Engineer: Which surface does the binder cover? The target is a type IV restriction endonuclease Mrr domain protein from Limosilactobacillus reuteri, possibly just one domain of it.

Target: MSASAASEVYKRQALLYEILGYKSEATKKSGDQGADVIIVDPKTGIKSVIQIKKYTSKVSNSAIQQVIAAKAFYNAQEAIVMTTNYFTKSAIDLAENTGVILYDRDQFSAFISRVYKL

Starting minibinder: MLDLSEEEYEKVEKKMIKAAKKAVKMEKEAEKGGGKAKEKLKLARQAKKIILNFAILFVRYWKDQLERRAREQ

Computed backbone of the complex, before any changes:
């Protein structure tokens, strides 16, 4: 049951990427080097490394450190950490000083609410 | 904590698809325009990027919810 449901979720995700102009090859699994997702914008060539953290606890500055290392390893221009939870103060401070982009629960909830009203 | 029903998830997903199509249309129209089109182009590309980033997070959110619900059965 869960495997079939998970497959449908990934198929719908692929549709969204395609509509936005991102090829499936612009994303790859990369857990070895500190990035969960790698995106390349086909029009600008801008490469983003993205780490996605589970909702179960606040995200510490170690996640920021990991994505900075991934950015260097993949020669990316952007580093992003996403969670449906919150970041610790130290994680926020580090991200601000290093230029890592953060998405947390408040931003996600606001986006979902806005989209739901459309 | 977001606790969307399957019906609510599907509604959000459909609306995200509609928003994505609109942003792409705005981008294509702006690419054909003159001087004012540069500002519209920047806004359209910004909207596409925002939708992409939240779509990535949304998929992970829903995958985690499906896994949680499977464990509870």
């Amino acid at each position: 049951m869960s495997a079939s449901a998970a497959s449908e979720v990934y198929k719908r995700q692929a549709l969204l990427y395609e509509i936005l102009g991102y090829k499936s090859e612009a994303t790859k699994k990369s857990g070895d080097q500190g990035a969960d997702v790698i995106i390349v914008d086909p029009k600008t060539g801008i490469k983003s490394v993205i780490q996605i953290k589970k909702y179960t606890s606040k995200v510490s500055n170690s996640a920021i450190q990991q994505v900075i290392a991934a950015k260097a390893f993949y020669n990316a221009q952007e580093a992003i950490v996403m969670t449906t939870n919150y970041f610790t103060k130290s994680a926020i401070d580090l991200a601000e000083n290093t230029g890592v982009i953060l998405y947390d629960r408040d931003q996600f909830s606001a986006f979902i609410s806005r989209v739901y009203k459309l | 904590m977001l606790d969307l029903s399957e019906e609510e998830y599907e509604k959000v997903e459909k609306k995200m698809i509609k928003a994505a199509k609109k942003a792409v249309k705005m981008e294509k129209e702006a690419e054909k325009g003159g001087g004012k089109a540069k500002e519209k182009l920047k806004l359209a590309r910004q909207a596409k990027k925002i939708i992409l980033n939240f779509a990535i997070l949304f998929v992970r959110y829903w995958k985690d919810q499906l896994e949680r619900r499977a464990r509870e059965q």

Analyst: Its two helices cover a largely hydrophobic surface formed by the target's terminal helices and the strands beside them, with charged residues around the rim. Every structure and outcome here is computed, and none is measured in a laboratory.

Engineer: What does K48->R do in the binder's second helix?

Analyst: Computed binding holds level, so the starting design remains the parent. Arginine trades lysine's hydrogen bond to the backbone of target L20 for one to Y22 and a salt bridge with D41, apparently an even exchange.

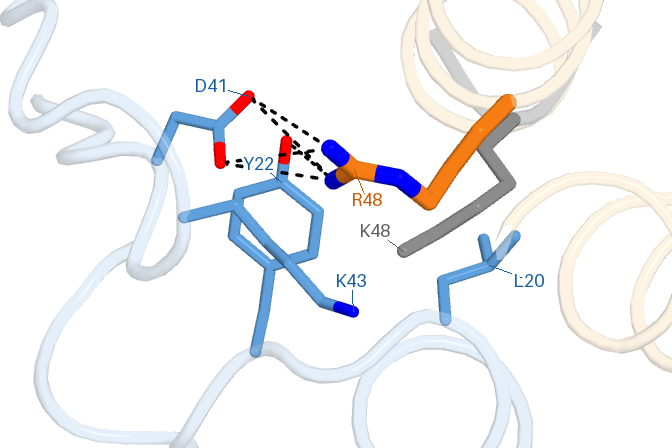
K48->R is shown with target L20, Y22 and D41, with the old side chain gray, the new one orange and target residues blue, as in all close-ups. Only one of the repeated predictions is pictured each time, with dashes for its possible hydrogen bonds; the discussion ignores those that don't recur across predictions.

Engineer: And F54->L, further along that helix?

Analyst: It is predicted to be tolerated, without gain. Phenylalanine lies against target Y103, Q107, F108 and F111. The smaller leucine meets F111 and I112 instead, and the binder shifts position.

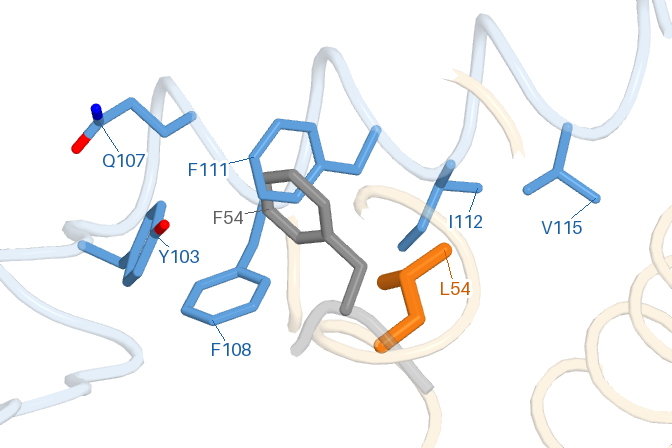
F54->L is shown with target Y103, F108, F111 and I112.

Engineer: What about A20->L/F54->Y/A55->M?

Analyst: The design performs like the parent in silico. In the first helix, binder L20 adds target I19 to its contact with target L20. Tyrosine keeps phenylalanine's partners, and methionine rests on target L16, which alanine only grazes.

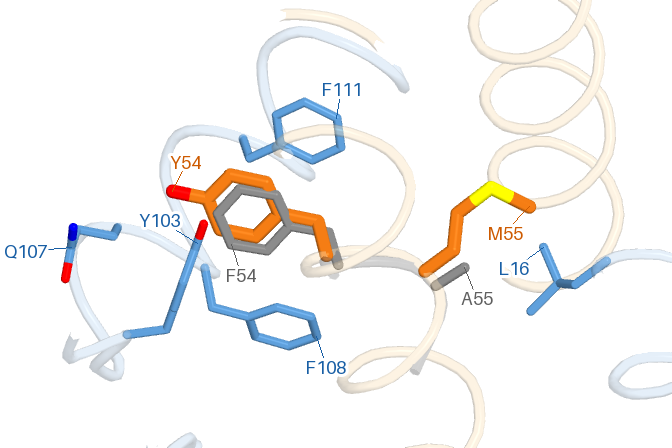
F54->Y and A55->M are shown with target L16, Y103, F108 and F111.

Engineer: How does K21->R/K48->M fare?

Analyst: Computed binding is about the same. Arginine still meets target I19. Methionine stays against target L20 without the backbone hydrogen bond, but also removes a positive charge near target K43, which may compensate.

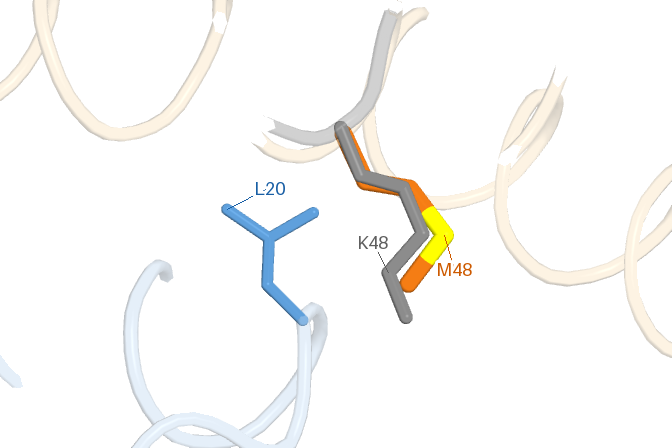
K48->M is shown with target L20.

Engineer: And A55->L/R71->Q?

Analyst: That is a poorer predicted binder. Leucine reaches target L16, but binder I51 loses target L20, and glutamine gives up a faint contact with target Y55. Leucine may fit less easily than flexible methionine, though neither change is isolated.

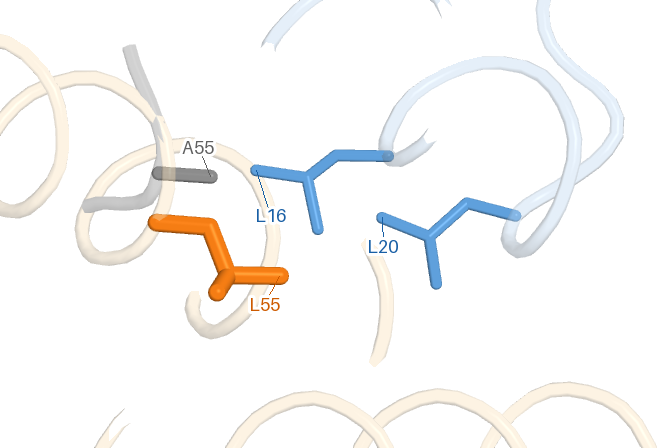
A55->L is shown with target L16 and L20.

Engineer: What happens with R45->S/I56->V/L57->Q?

Analyst: Computed binding drops sharply, and the binder can no longer be placed reliably. In the parent, I56 lies on target Y17, I39, I52 and M82, and L57 on M82, T83, T84 and F108. Shrinking one and making the other polar plausibly undermines this core, though the serine near target K43 may contribute.

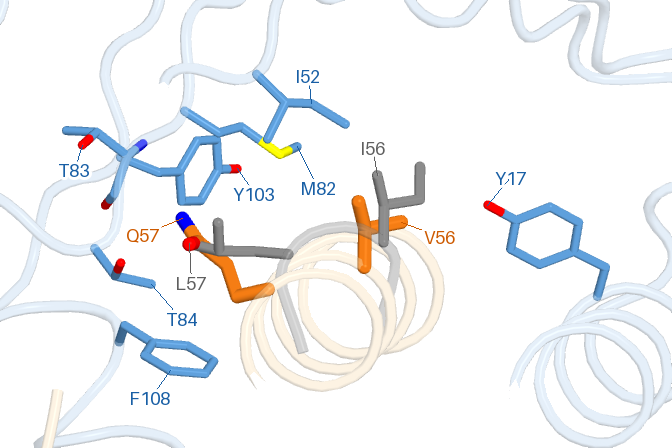
I56->V and L57->Q, laid onto the parent's pose, are shown with target Y17, I52, M82 and F108.

Engineer: What of A55->P alone?

Analyst: It is predicted to be severely damaging, leaving no trustworthy pose. Alanine only brushes target L16, so the likely cause is proline disrupting the helix that carries binder F54, I56 and L57.

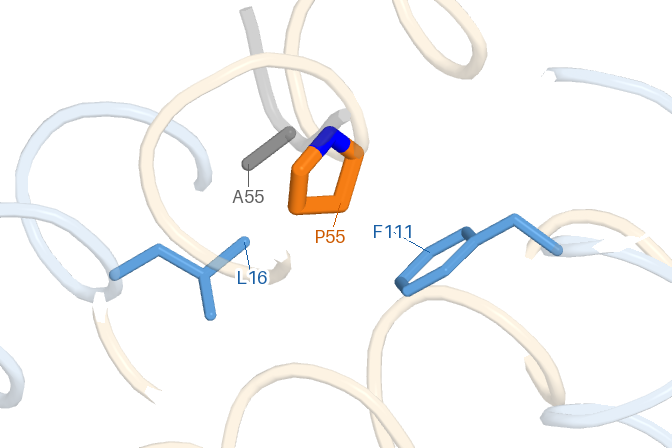
A55->P, laid onto the parent's pose, is shown with target L16 and F111.

Engineer: And A20->V?

Analyst: It underperforms badly in silico, with no dependable placement. Alanine sits against target L20. Since leucine is tolerated here alongside other changes, size alone is an unlikely cause. Valine branches next to the backbone, which may suit this helical position poorly.

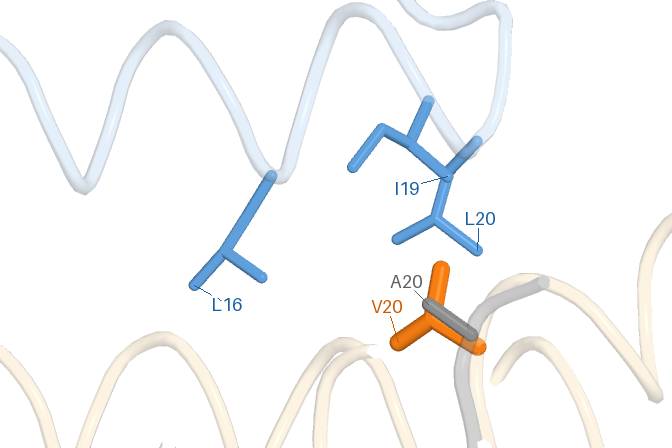
A20->V is shown with target L16, I19 and L20.

Engineer: How about V12->A/E13->I in the first helix?

Analyst: The pair is computed to be unfavorable. Alanine keeps target Y116 but no longer reaches I112. Isoleucine still touches target R12 without the salt bridge, although binder E10 picks one up. Thinner hydrophobic packing is a plausible cause.

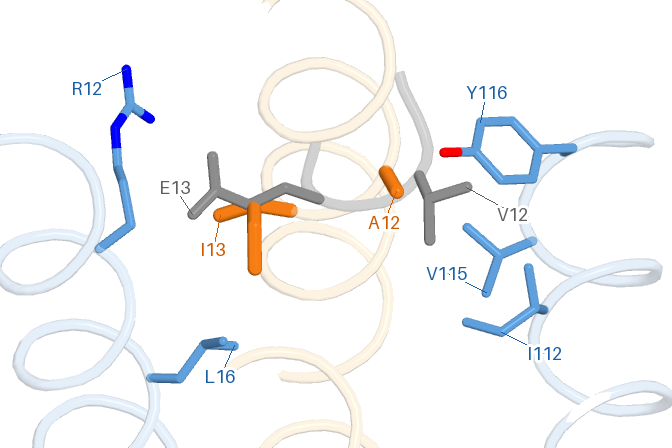
V12->A and E13->I are shown with target R12, I112 and Y116.

Engineer: What does N53->L/V59->K give?

Analyst: A better predicted binder, which becomes the parent. Leucine gives up asparagine's hydrogen bond to target Y103, keeps touching M82 and Y103, and adds I50 and I80. That greasy patch probably prefers a nonpolar partner. Lysine keeps target Q13 and loses V9, and its share in the gain is unknown.

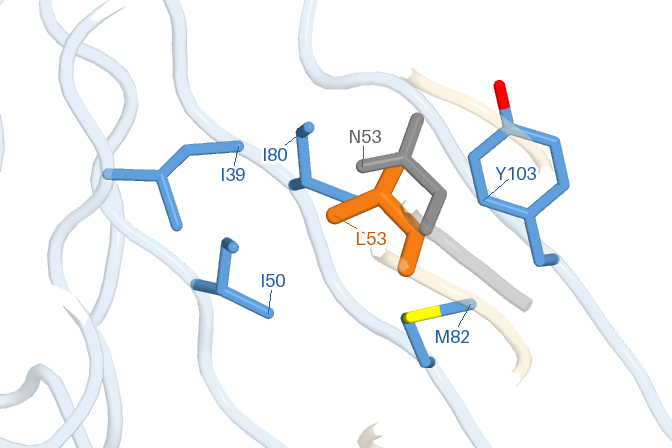
N53->L is shown with target I50, I80, M82 and Y103.

Engineer: And L52->A/A55->G on that parent?

Analyst: Both together are predicted to be tolerated, and the parent stays. Alanine keeps target Y22 but lets go of Y17, L20 and I39, while glycine only skims L16 and Y17. Leucine's bulk seems dispensable.

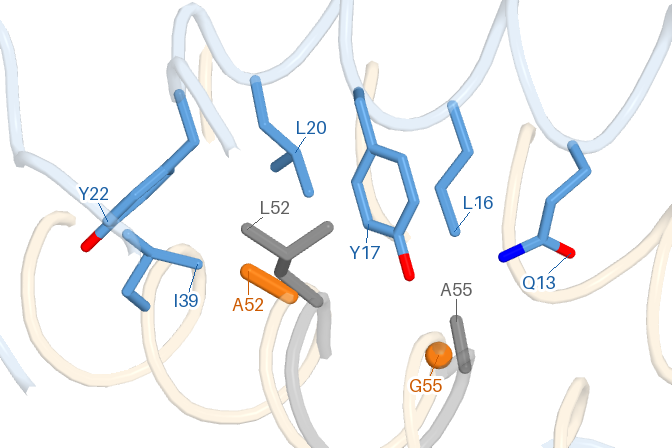
L52->A and A55->G are shown with target L16, Y17, L20 and Y22.

Engineer: What about E13->W/K14->D/L52->A?

Analyst: This design outperforms the parent in silico and replaces it. Tryptophan exchanges the salt bridge with target R12 for broad contact with R12 and Q13. Binder A52 nestles against target Y17 and Y22, its backbone hydrogen bonding to Y17. Position 14 has no steady partner before or after. No single change can claim the gain.

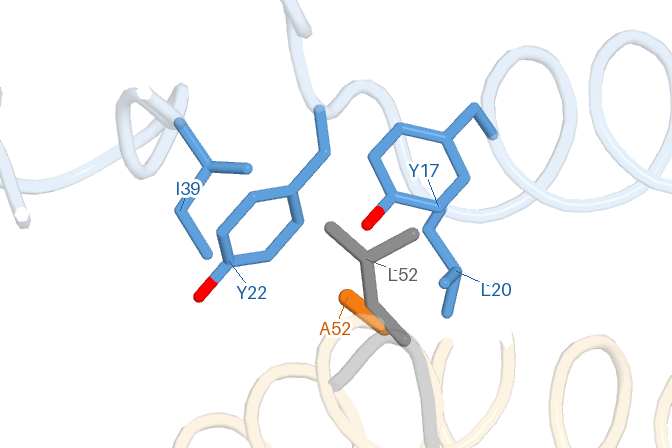
L52->A is shown with target Y17, L20, Y22 and I39.

Engineer: How does F54->Y/D64->A do?

Analyst: Computed binding goes down. Tyrosine keeps most of phenylalanine's partners but loses target Q107, and alanine drops aspartate's contact with target Y55. Either could be responsible.

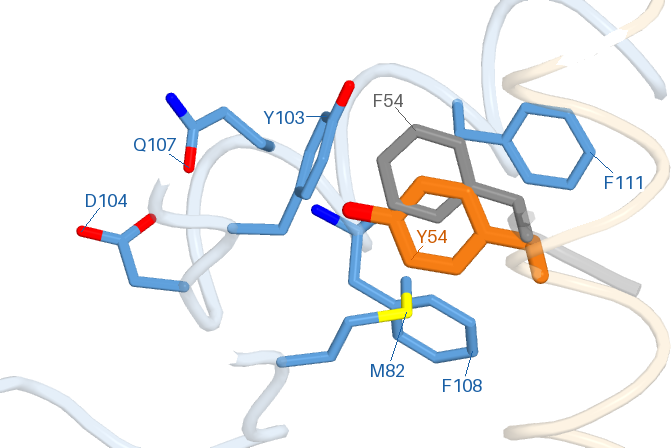
F54->Y is shown with target M82, Y103, F108 and F111.

Engineer: And Y9->D/E31->Q/F54->Y?

Analyst: It underperforms the parent in silico. Aspartate loses contact with target V9, and glutamine forfeits the salt bridge to target K43, while Y54 keeps all the old partners. Its hydroxyl may be awkward in hydrophobic surroundings, but it is tolerated in an earlier design, so the other losses may matter more.

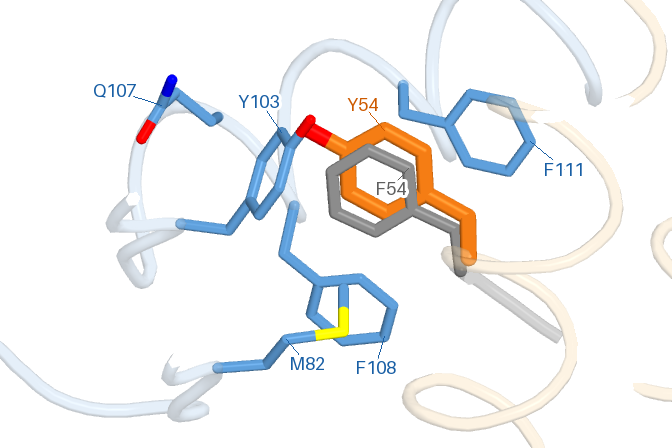
F54->Y is shown with target Y103, Q107, F108 and F111.

Engineer: What does K63->L do, late in the second helix?

Analyst: It is predicted to be advantageous and is carried forward. In the parent, lysine has no steady partner, whereas leucine settles among target M1, A6, V9 and Y10. As the sole change it earns the credit, probably by covering that nonpolar patch.

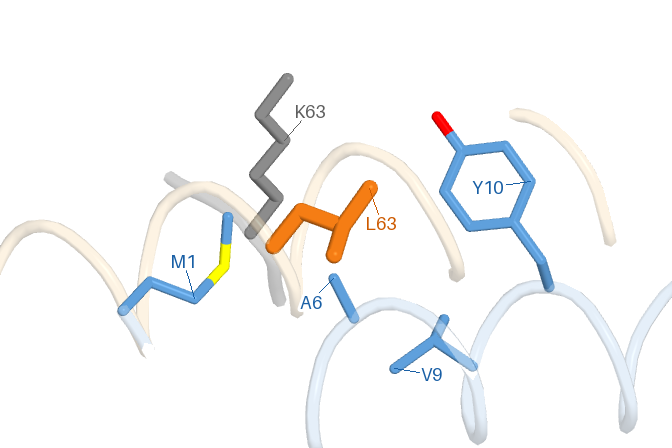
K63->L is shown with target M1, A6, V9 and Y10.

Engineer: And A19->L?

Analyst: Computed binding hardly moves, so the parent stands. Leucine reaches target L118, where alanine has no steady contact, but the target's last residue may be too exposed to offer much.

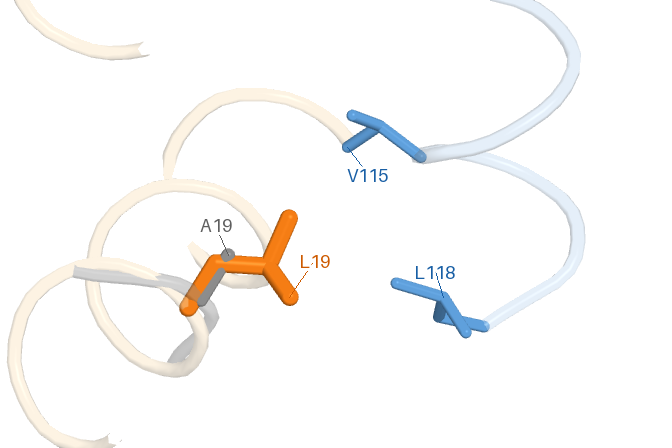
A19->L is shown with target V115 and L118.

Engineer: What about A52->M/F58->G?

Analyst: That is a far poorer predicted binder. Methionine makes the contacts leucine once did, with target Y17, L20, Y22 and I39, and loses the backbone hydrogen bond. Glycine strips away the ring that lies on target F108 and I112 and may loosen the helix. Since leucine is workable at 52, glycine is the likelier cause.

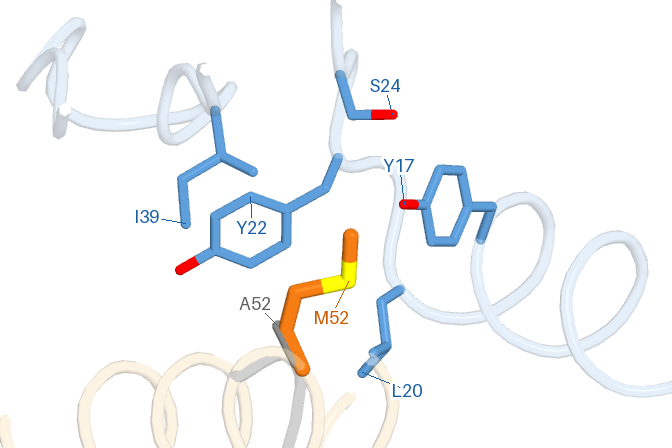
A52->M is shown with target Y17, L20, Y22 and I39.

Engineer: How does K48->M/R60->A/D64->E compare?

Analyst: It matches the parent in silico and is set aside. Methionine keeps target L20 without the hydrogen bond, alanine nearly loses target I52, and the acid at 64 moves from target Y55 to K54. These positions seem forgiving.

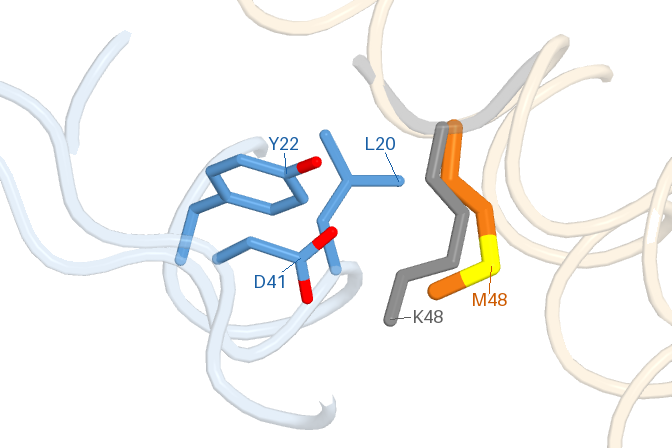
K48->M is shown with target L20, Y22 and D41.

Engineer: And E10->R/L63->F?

Analyst: The combination is computed to be unfavorable. Arginine replaces a salt bridge to target R12 with a like charge. Phenylalanine keeps target M1, V9 and Y10 but misses A6. Repulsion, a poorer fit or both could explain it.

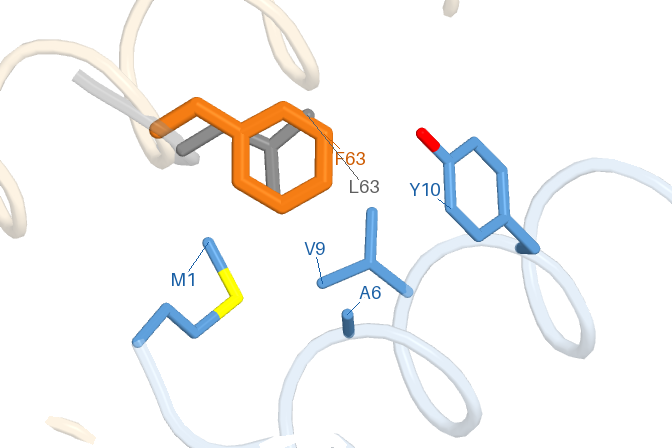
L63->F is shown with target M1, A6, V9 and Y10.

Engineer: Which design is best overall?

Analyst: The one carrying E13->W/K14->D/L52->A/N53->L/V59->K/K63->L, a far better predicted binder than the start, with a confidently modelled interface.

Final sequence: MLDLSEEEYEKVWDKMIKAAKKAVKMEKEAEKGGGKAKEKLKLARQAKKIIALFAILFKRYWLDQLERRAREQ

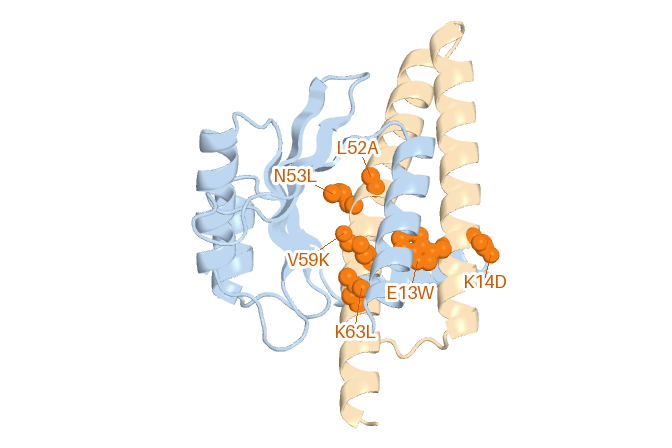
The final complex has the target in pale blue, the binder in pale orange and side chains that differ from the start as orange spheres.

Engineer: So what does this target want?

Analyst: The predictions favor a hydrophobic second helix. Binder L53, I56 and L57 cover the strands around target I52, I80 and M82, aromatic F54 and F58 lie against target F108, F111 and I112, and L63 covers the patch around target V9 and Y10. Alanine suffices at binder 52 and 55.

On the first helix, they favor keeping V12 against target I112 and Y116, W13 along target R12 and Q13, and A20 against target L20, with acidic E10 and E31 facing target R12 and K43.

They disfavor proline at binder 55 and valine at 20. With less certainty, because the changes come in groups, they also argue against glycine at 58, shrinking 12 or 56, a polar residue at 57 and a positive charge facing target R12.